# Substitutions in an antibody Fv modelled against a Nif11 domain-containing protein

The starting design was an antibody Fv that could not be placed reliably on its target, a Nif11 domain-containing protein from Desulfobacteraceae. All structures and effects on binding described here were predicted by computation, and none was measured in an experiment.

Target sequence: MTIQNALSFIRQGQHDNDLRIKLIKAETGDTRQKILDQKDLIFTPEEFEEAYSLSLFKCQHQEDADALMAFRMWWIMLCRSPDADVTSP

Starting design: VH: QVQLVQSGAEVKKPGSSVKVSCKASGGTLSNYEISWVRQAPGQGLEYLGWIISILDETKYNEKFKGRVTITADKSTSTAYMELSSLRSEDTAVYYCARVRFGAGDEPFAFDYWGQGTMVTVSS VL: DVVMTQSPLSLPVTLGQPASISCRSSQSDLKFGIQLFLYWFQQRPGQSPRRLIYKASNRYSGVPDRFSGSGSGTDFTLKISRVEAEDVGVYYCMQSIGGRFTFGQGTKLEIK

Backbone model:
Amino acid sequence: MTIQNALSFIRQGQHDNDLRIKLIKAETGDTRQKILDQKDLIFTPEEFEEAYSLSLFKCQHQEDADALMAFRMWWIMLCRSPDADVTSP
Amino acid sequence: QVQLVQSGAEVKKPGSSVKVSCKASGGTLSNYEISWVRQAPGQGLEYLGWIISILDETKYNEKFKGRVTITADKSTSTAYMELSSLRSEDTAVYYCARVRFGAGDEPFAFDYWGQGTMVTVSS
Amino acid sequence: DVVMTQSPLSLPVTLGQPASISCRSSQSDLKFGIQLFLYWFQQRPGQSPRRLIYKASNRYSGVPDRFSGSGSGTDFTLKISRVEAEDVGVYYCMQSIGGRFTFGQGTKLEIK
């Protein structure tokens, strides 16, 4: 688990549509974690937030800052989705 | 508890170089940025540059036109700032400061500052 | 090149009275989100600087609630609701964009 893995996740998650689709379709948090583990994207929630803050610090353009903030919100909401959301119609 | 301990005061001649050290005790540099800021006597704060050691990434204030070099030694948890081609206007207190990248509403902070290193450039 | 302009540069205040410090960024793009990267610092006499405010209006942990920040776009204000003797020092705004730090000139707060 490292901040470098979280930085890699932020980069890949913003640009890899297939990865995002797999994470959205995961039925449980355990399945999401397995998807990340298989790609060596192993990080803690604290490491994610540190990587996000560093990435935001480096943004030079509003568009990049906006996209990054949107990505963080997407990931937080996805991680807070209960397993019942996966089973909803 | 993290502390940033800087090297001692220096008196230098114009045209020489100075290398100031900043040792982190009670912590490590691997997850942090170390920034360098100076303050001339009776003047405000001026940014010099920073290093993010985990990324091997540096950034410098263009005002110094390549006179500043910032490095880090992870094994000793020490950052260095070297200023070359010294001029009398480089006389200042030089601070290192840790930038912590936080979570939530506190995205980044200069949470620890070194005690400062007085560098005097005189003929 | 971004310039941060503080006003006033010297601020004598009577104990217990309010104080207000202005900071203006020369960056004129109002949609850039400058408030996300706007900070305030305090430097007491003979000490290293210390953090006060981030994102224009949020206090760091341990900062008294008599300090408040406001503003958006290019114009920002630090207010102290009731000045105490310990508030003597120099106050700096700072903008961070793309990892470049730009400090204002500083405002020296004194008790008269």
């Amino acid at each position: 688990m490292t901040i470098q893995n979280a930085l890699s996740f932020i980069r890949q998650g913003q640009h890899d549509n297939d990865l995002r689709i797999k994470l959205i379709k995961a039925e449980t948090g355990d399945t999401r974690q397995k998807i990340l583990d298989q790609k060596d994207l192993i990080f803690t929630p604290e490491e994610f937030e540190e990587a996000y803050s560093l990435s935001l610090f480096k943004c030079q353009h509003q568009e990049d800052a906006d996209a990054l903030m949107a990505f963080r919100m997407w990931w937080i909401m996805l991680c807070r989705s209960p397993d019942a959301d996966v089973t909803s119609p | 508890q993290v502390q940033l301990v800087q090297s001692g005061a220096e008196v230098k001649k114009p045209g020489s170089s100075v290398k100031v050290s900043c040792k982190a005790s009670g912590g490590t540099l691997s997850n942090y940025e170390i920034s360098w800021v100076r303050q001339a006597p009776g003047q405000g704060l001026e940014y010099l540059g920073w290093i993010i050691s985990i990324l091997d990434e540096t950034k410098y204030n263009e005002k110094f036109k390549g006179r500043v070099t910032i490095t880090a030694d992870k094994s000793t948890s020490t950052a260095y700032m070297e200023l070359s081609s010294l001029r009398s206007e480089d006389t200042a207190v030089y601070y290192c400061a840790r930038v912590r990248f936080g979570a939530g509403d506190e995205p980044f902070a200069f949470d620890y500052w070194g005690q400062g290193t007085m560098v005097t450039v005189s003929s | 090149d971004v310039v941060m302009t503080q006003s006033p540069l010297s601020l004598p205040v009577t104990l217990g009275q309010p104080a207000s410090i202005s900071c203006r960024s020369s960056q004129s793009d109002l949609k850039f989100g400058i408030q996300l990267f706007l900070y305030w610092f305090q430097q007491r006499p003979g000490q290293s600087p210390r953090r006060l405010i981030y994102k224009a209006s949020n206090r760091y942990s341990g900062v008294p609630d008599r300090f408040s920040g406001s503003g958006s776009g290019t114009d920002f204000t630090l207010k102290i609701s009731r000045v105490e003797a310990e508030d003597v020092g120099v106050y700096y705004c700072m903008q961070s964009i793309g990892g470049r730090f730009t400090f204002g000139q500083g405002t020296k707060l004194e008790i008269k």

Binder residues carry the prefix H: for the heavy chain or L: for the light chain, and residues without a prefix belong to the target. Numbering is sequential along each chain and follows no antibody scheme. Each design was made from, and compared with, the current lead, which at first was the starting design.

## H:L55F and H:F101I

The design combining H:L55F in CDR-H2 with H:F101I in CDR-H3 scored below the starting design and was set aside. One loop gained an aromatic ring while the other exchanged one for a branched aliphatic group. Neither design had a dependable placement on the target, so contacts could not explain the decline.

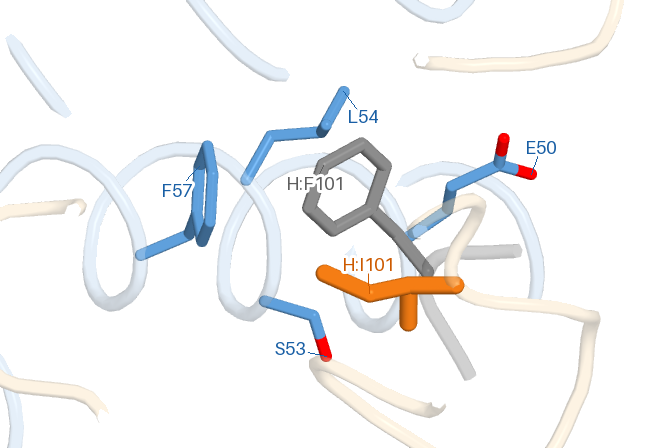
H:F101I with Glu50, Ser53, Leu54 and Phe57, showing the old side chain in gray, the new one in orange and the target's residues in blue. In every panel, a dashed line is a polar contact in that particular model; the description keeps to bonds found in a majority of the models.

## H:I52Y

H:I52Y, in CDR-H2, was predicted to be harmless but no help, and it was not retained. Tyrosine offered a larger surface and a hydroxyl able to form hydrogen bonds, yet the position of the Fv remained as uncertain as it had been with isoleucine.

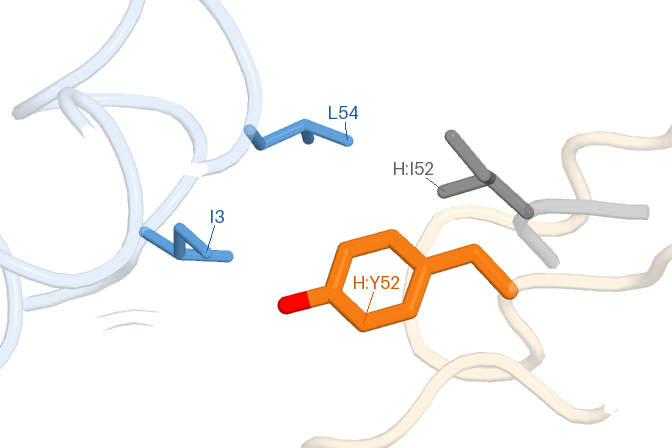
H:I52Y with target residues Ile3 and Leu54.

## H:E57Y and L:F37L

With H:E57Y in CDR-H2 and L:F37L in CDR-L1, the Fv was predicted to bind worse, and the starting design remained the current lead. The pair removed a negative charge from the heavy chain and a ring from the light chain. With the binding geometry unresolved before and after, the loss could not be traced to either.

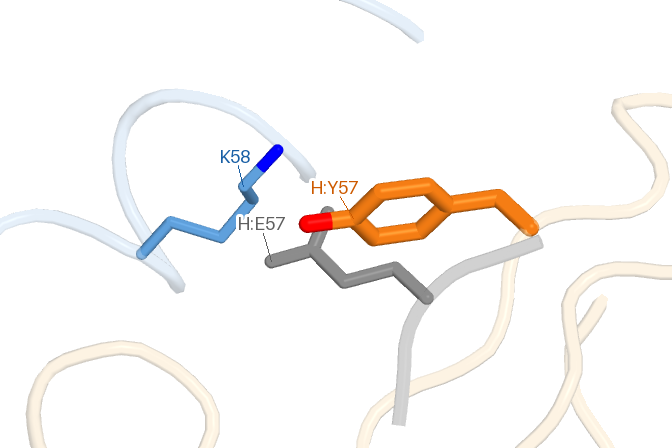
H:E57Y with the target's Lys58.

## H:I54Q and H:G104S

A design carrying H:I54Q in CDR-H2 and H:G104S in CDR-H3 scored about level with the current lead and was not taken forward. Both substitutions added polar groups, an amide and a hydroxyl, but no well-defined interface emerged.

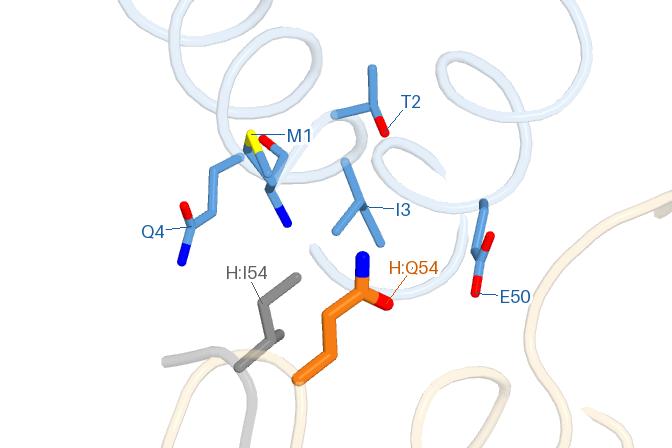
H:I54Q with target residues Met1, Thr2, Ile3, Gln4 and Glu50.

## L:G33L

The single substitution L:G33L in CDR-L1 was predicted to be helpful, and this design became the current lead. The previously unsettled Fv now adopted a defined position, with the side chain of L:Leu33 resting against Ala65 and its backbone hydrogen-bonded to Gln62.

Glycine is flexible and has no side chain to bury. Leucine probably gave the loop a nonpolar foothold on this target helix, where the small Ala65 left room for it, and it may also have restricted the loop's motion.

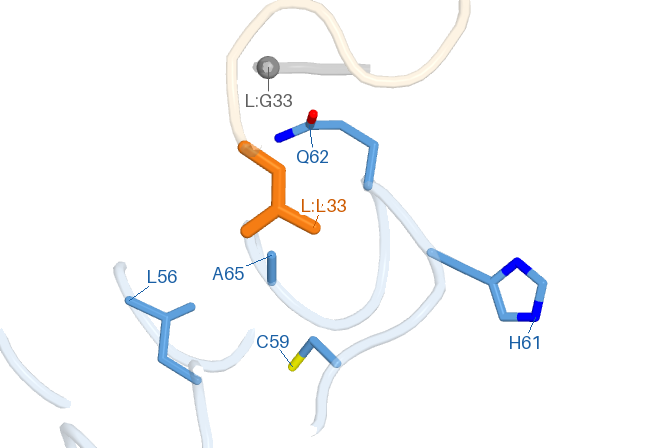
L:G33L with target residues Leu56, Cys59, His61, Gln62 and Ala65.

## L:L33V and L:S96Y

Pairing L:L33V in CDR-L1 with L:S96Y in CDR-L3 gave a design that was inferior by the score, and both were dropped. In the current lead, L:Leu33 met Gln62 and Ala65, while L:Ser96 grazed Phe57. After the change, the complex was no longer reliably defined. Valine may have been too short to replace leucine, or tyrosine too large for the space beside Phe57, but the design did not separate these possibilities.

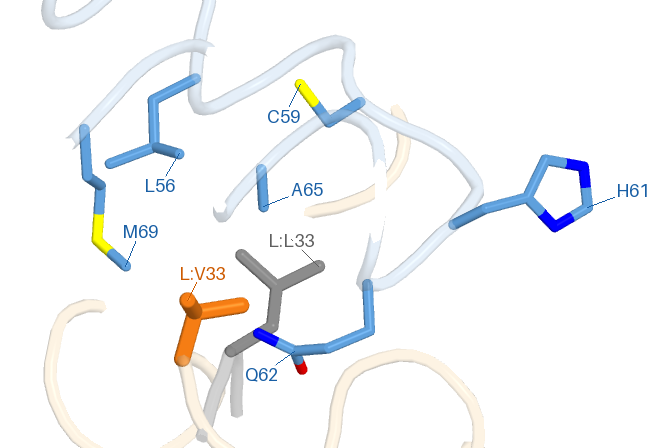
L:L33V with target residues Leu56, Cys59, His61, Gln62, Ala65 and Met69.

## H:L55F and L:D29I

The Fv bearing H:L55F in CDR-H2 and L:D29I in CDR-L1 was predicted to bind far more weakly and was discarded. H:Leu55 had lain against Gln4 and Leu7, whereas L:Asp29 had made no consistent contact, and the new design lost its defined placement. H:L55F had now appeared in two unfavorable pairs, which suggested that a ring fitted poorly against the target's N-terminal helix, although neither pair isolated it.

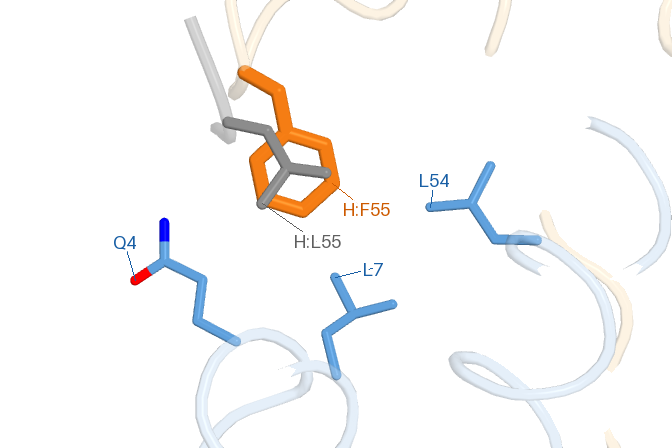
H:L55F with target residues Gln4, Leu7 and Leu54.

## L:S96A and L:R100T

Together, the CDR-L3 substitutions L:S96A and L:R100T scored above the current lead, and both were carried forward. L:Ala96 sat against Phe57, which serine had only brushed. L:Thr100 made light contact with the same residue, whereas arginine had had no lasting partner on the target. A methyl group suits an aromatic surface better than a hydroxyl does, although the benefit could have come from either substitution.

The surrounding contacts also shifted. L:Asp29 came to lie against His61 and formed hydrogen bonds to it and to the Gln62 backbone. Meanwhile, the backbone hydrogen bonds from L:Leu33 to Gln62 and from L:Gly98 to Cys59 were lost.

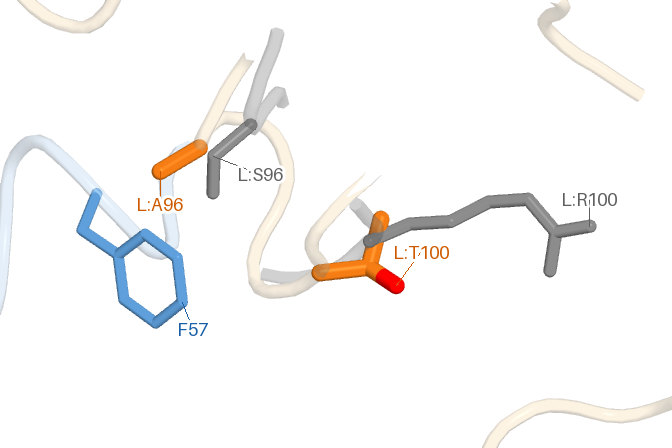
L:S96A and L:R100T with the target's Phe57.

## L:L33F

L:L33F in CDR-L1 was predicted to be harmful, so leucine stayed. Leucine had contacted Leu56 and Ala65, and phenylalanine kept these partners while also reaching Gln62, Asp66 and Met69. Elsewhere, however, L:Phe37 parted from Phe57 and the H:Ile54 backbone lost its hydrogen bond to Gln4. The larger ring probably shifted the Fv, so that a broader local contact came at the expense of the overall fit.

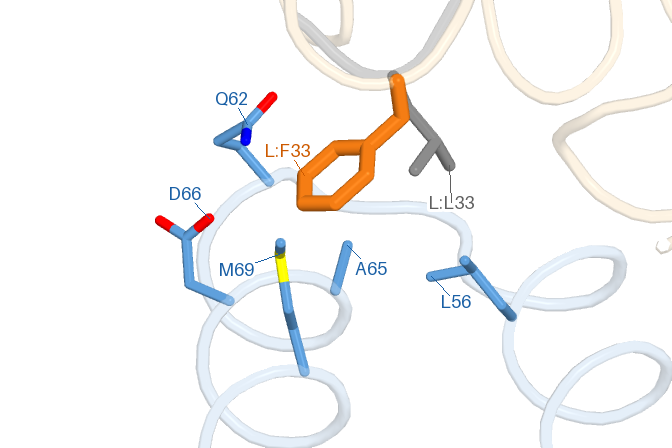
L:L33F with target residues Leu56, Gln62, Ala65, Asp66 and Met69.

## L:I97K

Introducing L:I97K into CDR-L3 produced a design that scored below the current lead and was not kept. Isoleucine had skimmed Phe57, and lysine made only glancing contact with Phe57, Cys59 and Gln60, forming no salt bridge.

L:Leu30 gained contact with Gln62, L:Phe32 reached Met69, and L:Gly98 recovered its backbone bond to Cys59. L:Asp29, however, lost its hold on His61 and the Gln62 backbone, a loss that the new contacts apparently did not repay.

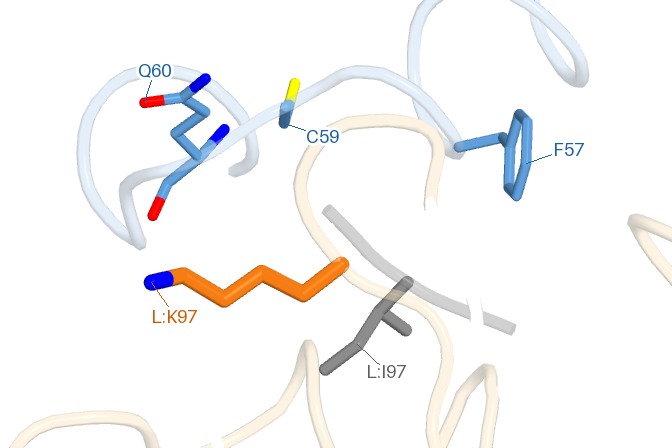
L:I97K with target residues Phe57, Cys59 and Gln60.

## L:L30Y and L:F101L

The combination of L:L30Y in CDR-L1 and L:F101L in CDR-L3 was predicted to bind much worse and was rejected. L:Leu30 had lain along the target loop of Cys59, Gln60 and His61. Tyrosine instead leaned on His61 and Gln62 and hydrogen-bonded to the Gln60 backbone. L:Leu101 retained only a trace of the contact that phenylalanine had made with Phe57.

Again the bond between L:Gly98 and Cys59 returned as L:Asp29 let go of His61 and Gln62. A displaced CDR-L1, looser packing around Phe57, or both could have accounted for the result.

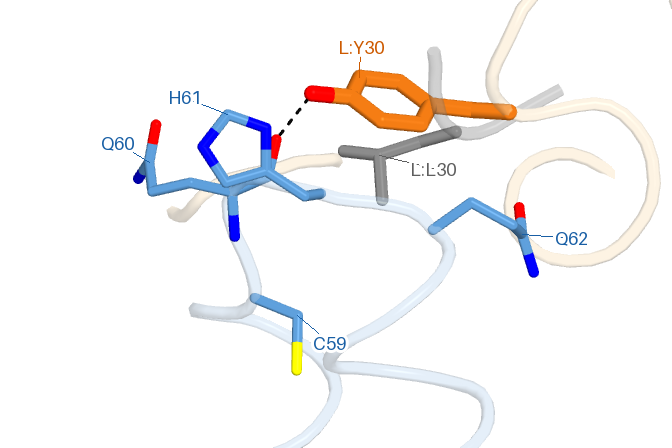
L:L30Y with target residues Cys59, Gln60, His61 and Gln62.

## H:G102K and L:F37I

With H:G102K in CDR-H3 and L:F37I in CDR-L1, the design scored far below the current lead, which stood. The backbone of H:Gly102 had hydrogen-bonded to Ser53, whereas lysine merely brushed Ser53 and Glu50 without pairing with the acid. L:Phe37 had covered Leu56 and Phe57, but the shorter isoleucine made no sustained contact.

L:Asp29 also lost its interactions with His61 and Gln62, while L:Leu30 reached Gln62 and L:Gly98 bonded to Cys59. The missing aromatic packing was a plausible cost, but its share could not be separated from that of the lysine.

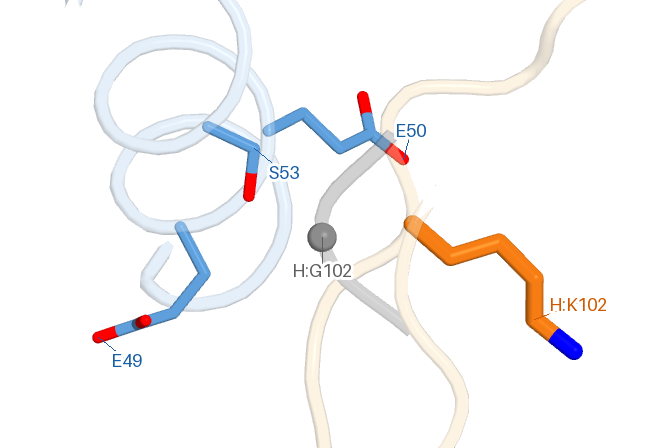
H:G102K with target residues Glu49, Glu50 and Ser53.

## H:E33L and L:F101I

The design with H:E33L in CDR-H1 and L:F101I in CDR-L3 was predicted to bind more tightly and became the current lead. H:Leu33 lay against Phe57, as glutamate had, while L:Ile101 gave up the contact that phenylalanine had made with that residue.

Burying a carboxylate against a nonpolar ring carries a desolvation cost that leucine avoids. This relief may have outweighed the lost light-chain contact, although neither substitution was tested alone.

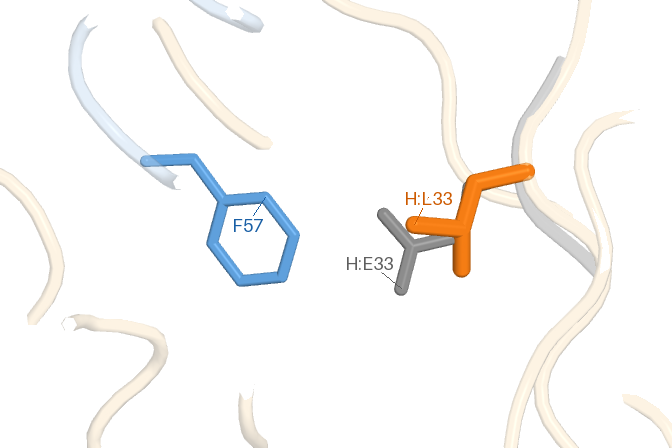
H:E33L with the target's Phe57.

## H:E57V and L:D29N

H:E57V in CDR-H2 and L:D29N in CDR-L1 were jointly predicted to be very harmful, and both acidic residues were retained. H:Glu57 had formed a salt bridge with Lys58, which valine scarcely reached. L:Asp29 had rested against His61 and hydrogen-bonded to it, whereas asparagine only grazed Gln60 and Gln62. Asparagine did remove a like charge near Glu63, but any relief seemed small beside the loss of polar anchors on both chains.

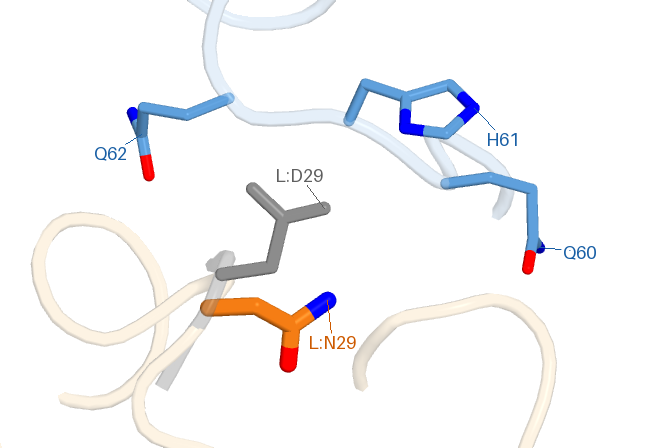
L:D29N with target residues Gln60, His61 and Gln62.

## L:L33I and L:G99H

A design pairing L:L33I in CDR-L1 with L:G99H in CDR-L3 proved inferior by the score and was set aside. Isoleucine kept leucine's partners, Leu56, Ala65 and Met69. L:His99 preserved glycine's backbone bond to Phe57, lay against Lys58, and added hydrogen bonds to Gln60 and the Lys58 backbone.

At the same time, the hydrogen bonds from L:Asp29 to His61 and from the L:Gly98 backbone to Gln60 disappeared. The new bonds may simply have replaced better ones, although an effect of isoleucine's branching could not be excluded.

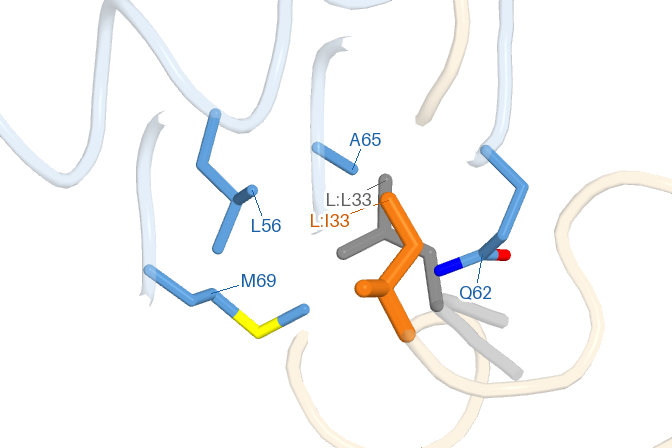
L:L33I with target residues Leu56, Gln62, Ala65 and Met69.

## H:G102H

H:G102H in CDR-H3 was predicted to be neutral, and the current lead kept its glycine. Glycine had made only faint contact with Glu49, Glu50 and Ser53. Histidine settled against Glu49 and Glu50 and hydrogen-bonded to Glu46. These added contacts brought no evident gain, perhaps because the acidic side chains were already well satisfied by water.

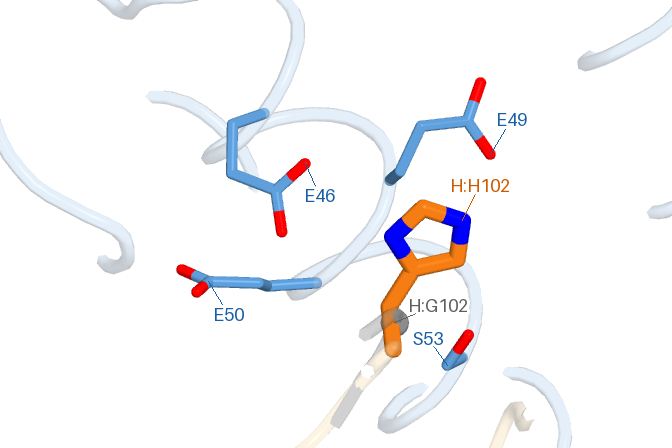
H:G102H with target residues Glu46, Glu49, Glu50 and Ser53.

## L:F32L and L:T100Q

The Fv carrying L:F32L in CDR-L1 and L:T100Q in CDR-L3 scored about the same as the current lead and did not replace it. Like phenylalanine, L:Leu32 lay against Gln62, and it added a backbone hydrogen bond to that residue and a contact with Met69. L:Gln100 touched Phe57 as lightly as threonine had. Backbone hydrogen bonds also appeared from H:Gly102 to Ser53 and from L:Lys31 to Gln62, so the contacts did not explain the lack of improvement.

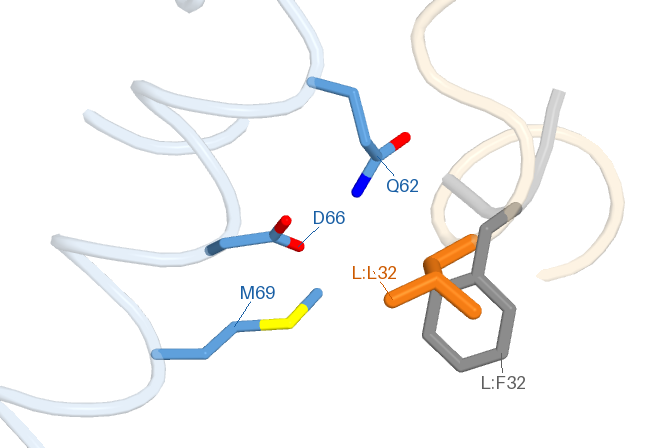
L:F32L with target residues Gln62, Asp66 and Met69.

## L:F32S and L:I101F

With L:F32S in CDR-L1 and L:I101F in CDR-L3, the design was predicted to bind better, and both substitutions were kept. L:Ser32 hydrogen-bonded to Gln62, against which phenylalanine had simply rested. The restored L:Phe101 regained the contact with Phe57 that isoleucine had lacked. Each change made chemical sense, matching a hydroxyl to an amide and a ring to a ring, but their separate contributions were unknown.

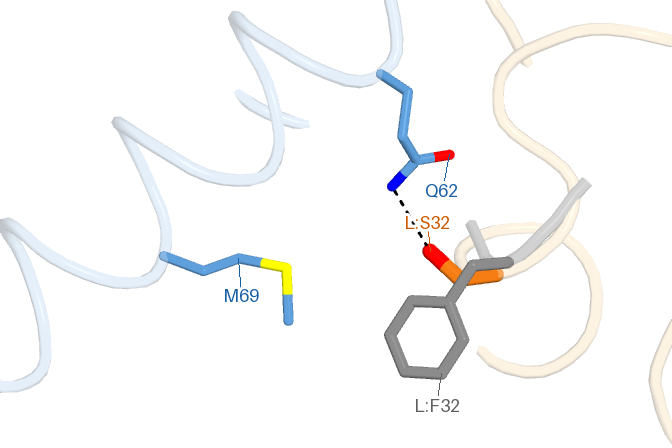
L:F32S with target residues Gln62 and Met69.

## The design with H:E33L, L:F32S, L:G33L, L:S96A and L:R100T

This last design was the best overall. It scored far above the starting design, and its interface was modelled with confidence.

Final design: VH: QVQLVQSGAEVKKPGSSVKVSCKASGGTLSNYLISWVRQAPGQGLEYLGWIISILDETKYNEKFKGRVTITADKSTSTAYMELSSLRSEDTAVYYCARVRFGAGDEPFAFDYWGQGTMVTVSS VL: DVVMTQSPLSLPVTLGQPASISCRSSQSDLKSLIQLFLYWFQQRPGQSPRRLIYKASNRYSGVPDRFSGSGSGTDFTLKISRVEAEDVGVYYCMQAIGGTFTFGQGTKLEIK

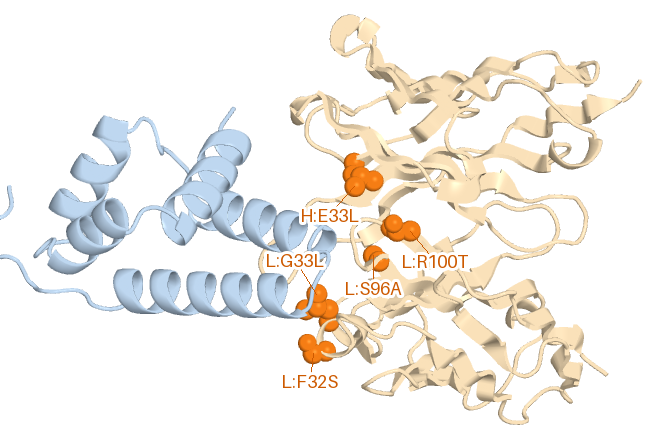
The whole final complex, with the target in pale blue, the binder in pale orange and the side chains that differ from the start as orange spheres.

## What the predictions favored

The predictions favored a nonpolar enclosure for the target's Phe57, built from H:Leu33, H:Trp50, H:Phe108, L:Phe37, L:Ala96 and L:Phe101. The better designs had leucine in place of an acid at H:33 and a small side chain at L:96, and the best had rings at both L:37 and L:101. L:Gly98 and L:Gly99 held the Phe57 backbone through hydrogen bonds.

On one side of this center, CDR-L1 fared best with leucine at L:33 against Leu56, Ala65 and Met69. This was the most directly supported preference, since glycine and phenylalanine were each inferior in single-substitution comparisons. The favored loop also had aspartate at L:29 for His61, leucine at L:30 along the target loop, and serine at L:32 for Gln62. On the other side, the acidic H:Glu57 paired with Lys58, while the nonpolar H:Ile52, H:Ile54, H:Leu55 and H:Phe101 covered Leu54 and the N-terminal helix.

The predictions disfavored lysine at L:97 and gave no reward for histidine at H:102. With less certainty, because the changes came in pairs, they also disfavored aromatic bulk at H:55, L:30 or L:96, aliphatic replacements at L:37, and removal of the acids at H:57 and L:29. Added contacts were a poor guide on their own: every design that gained some while breaking the hydrogen bond between L:Asp29 and His61 was predicted to bind worse.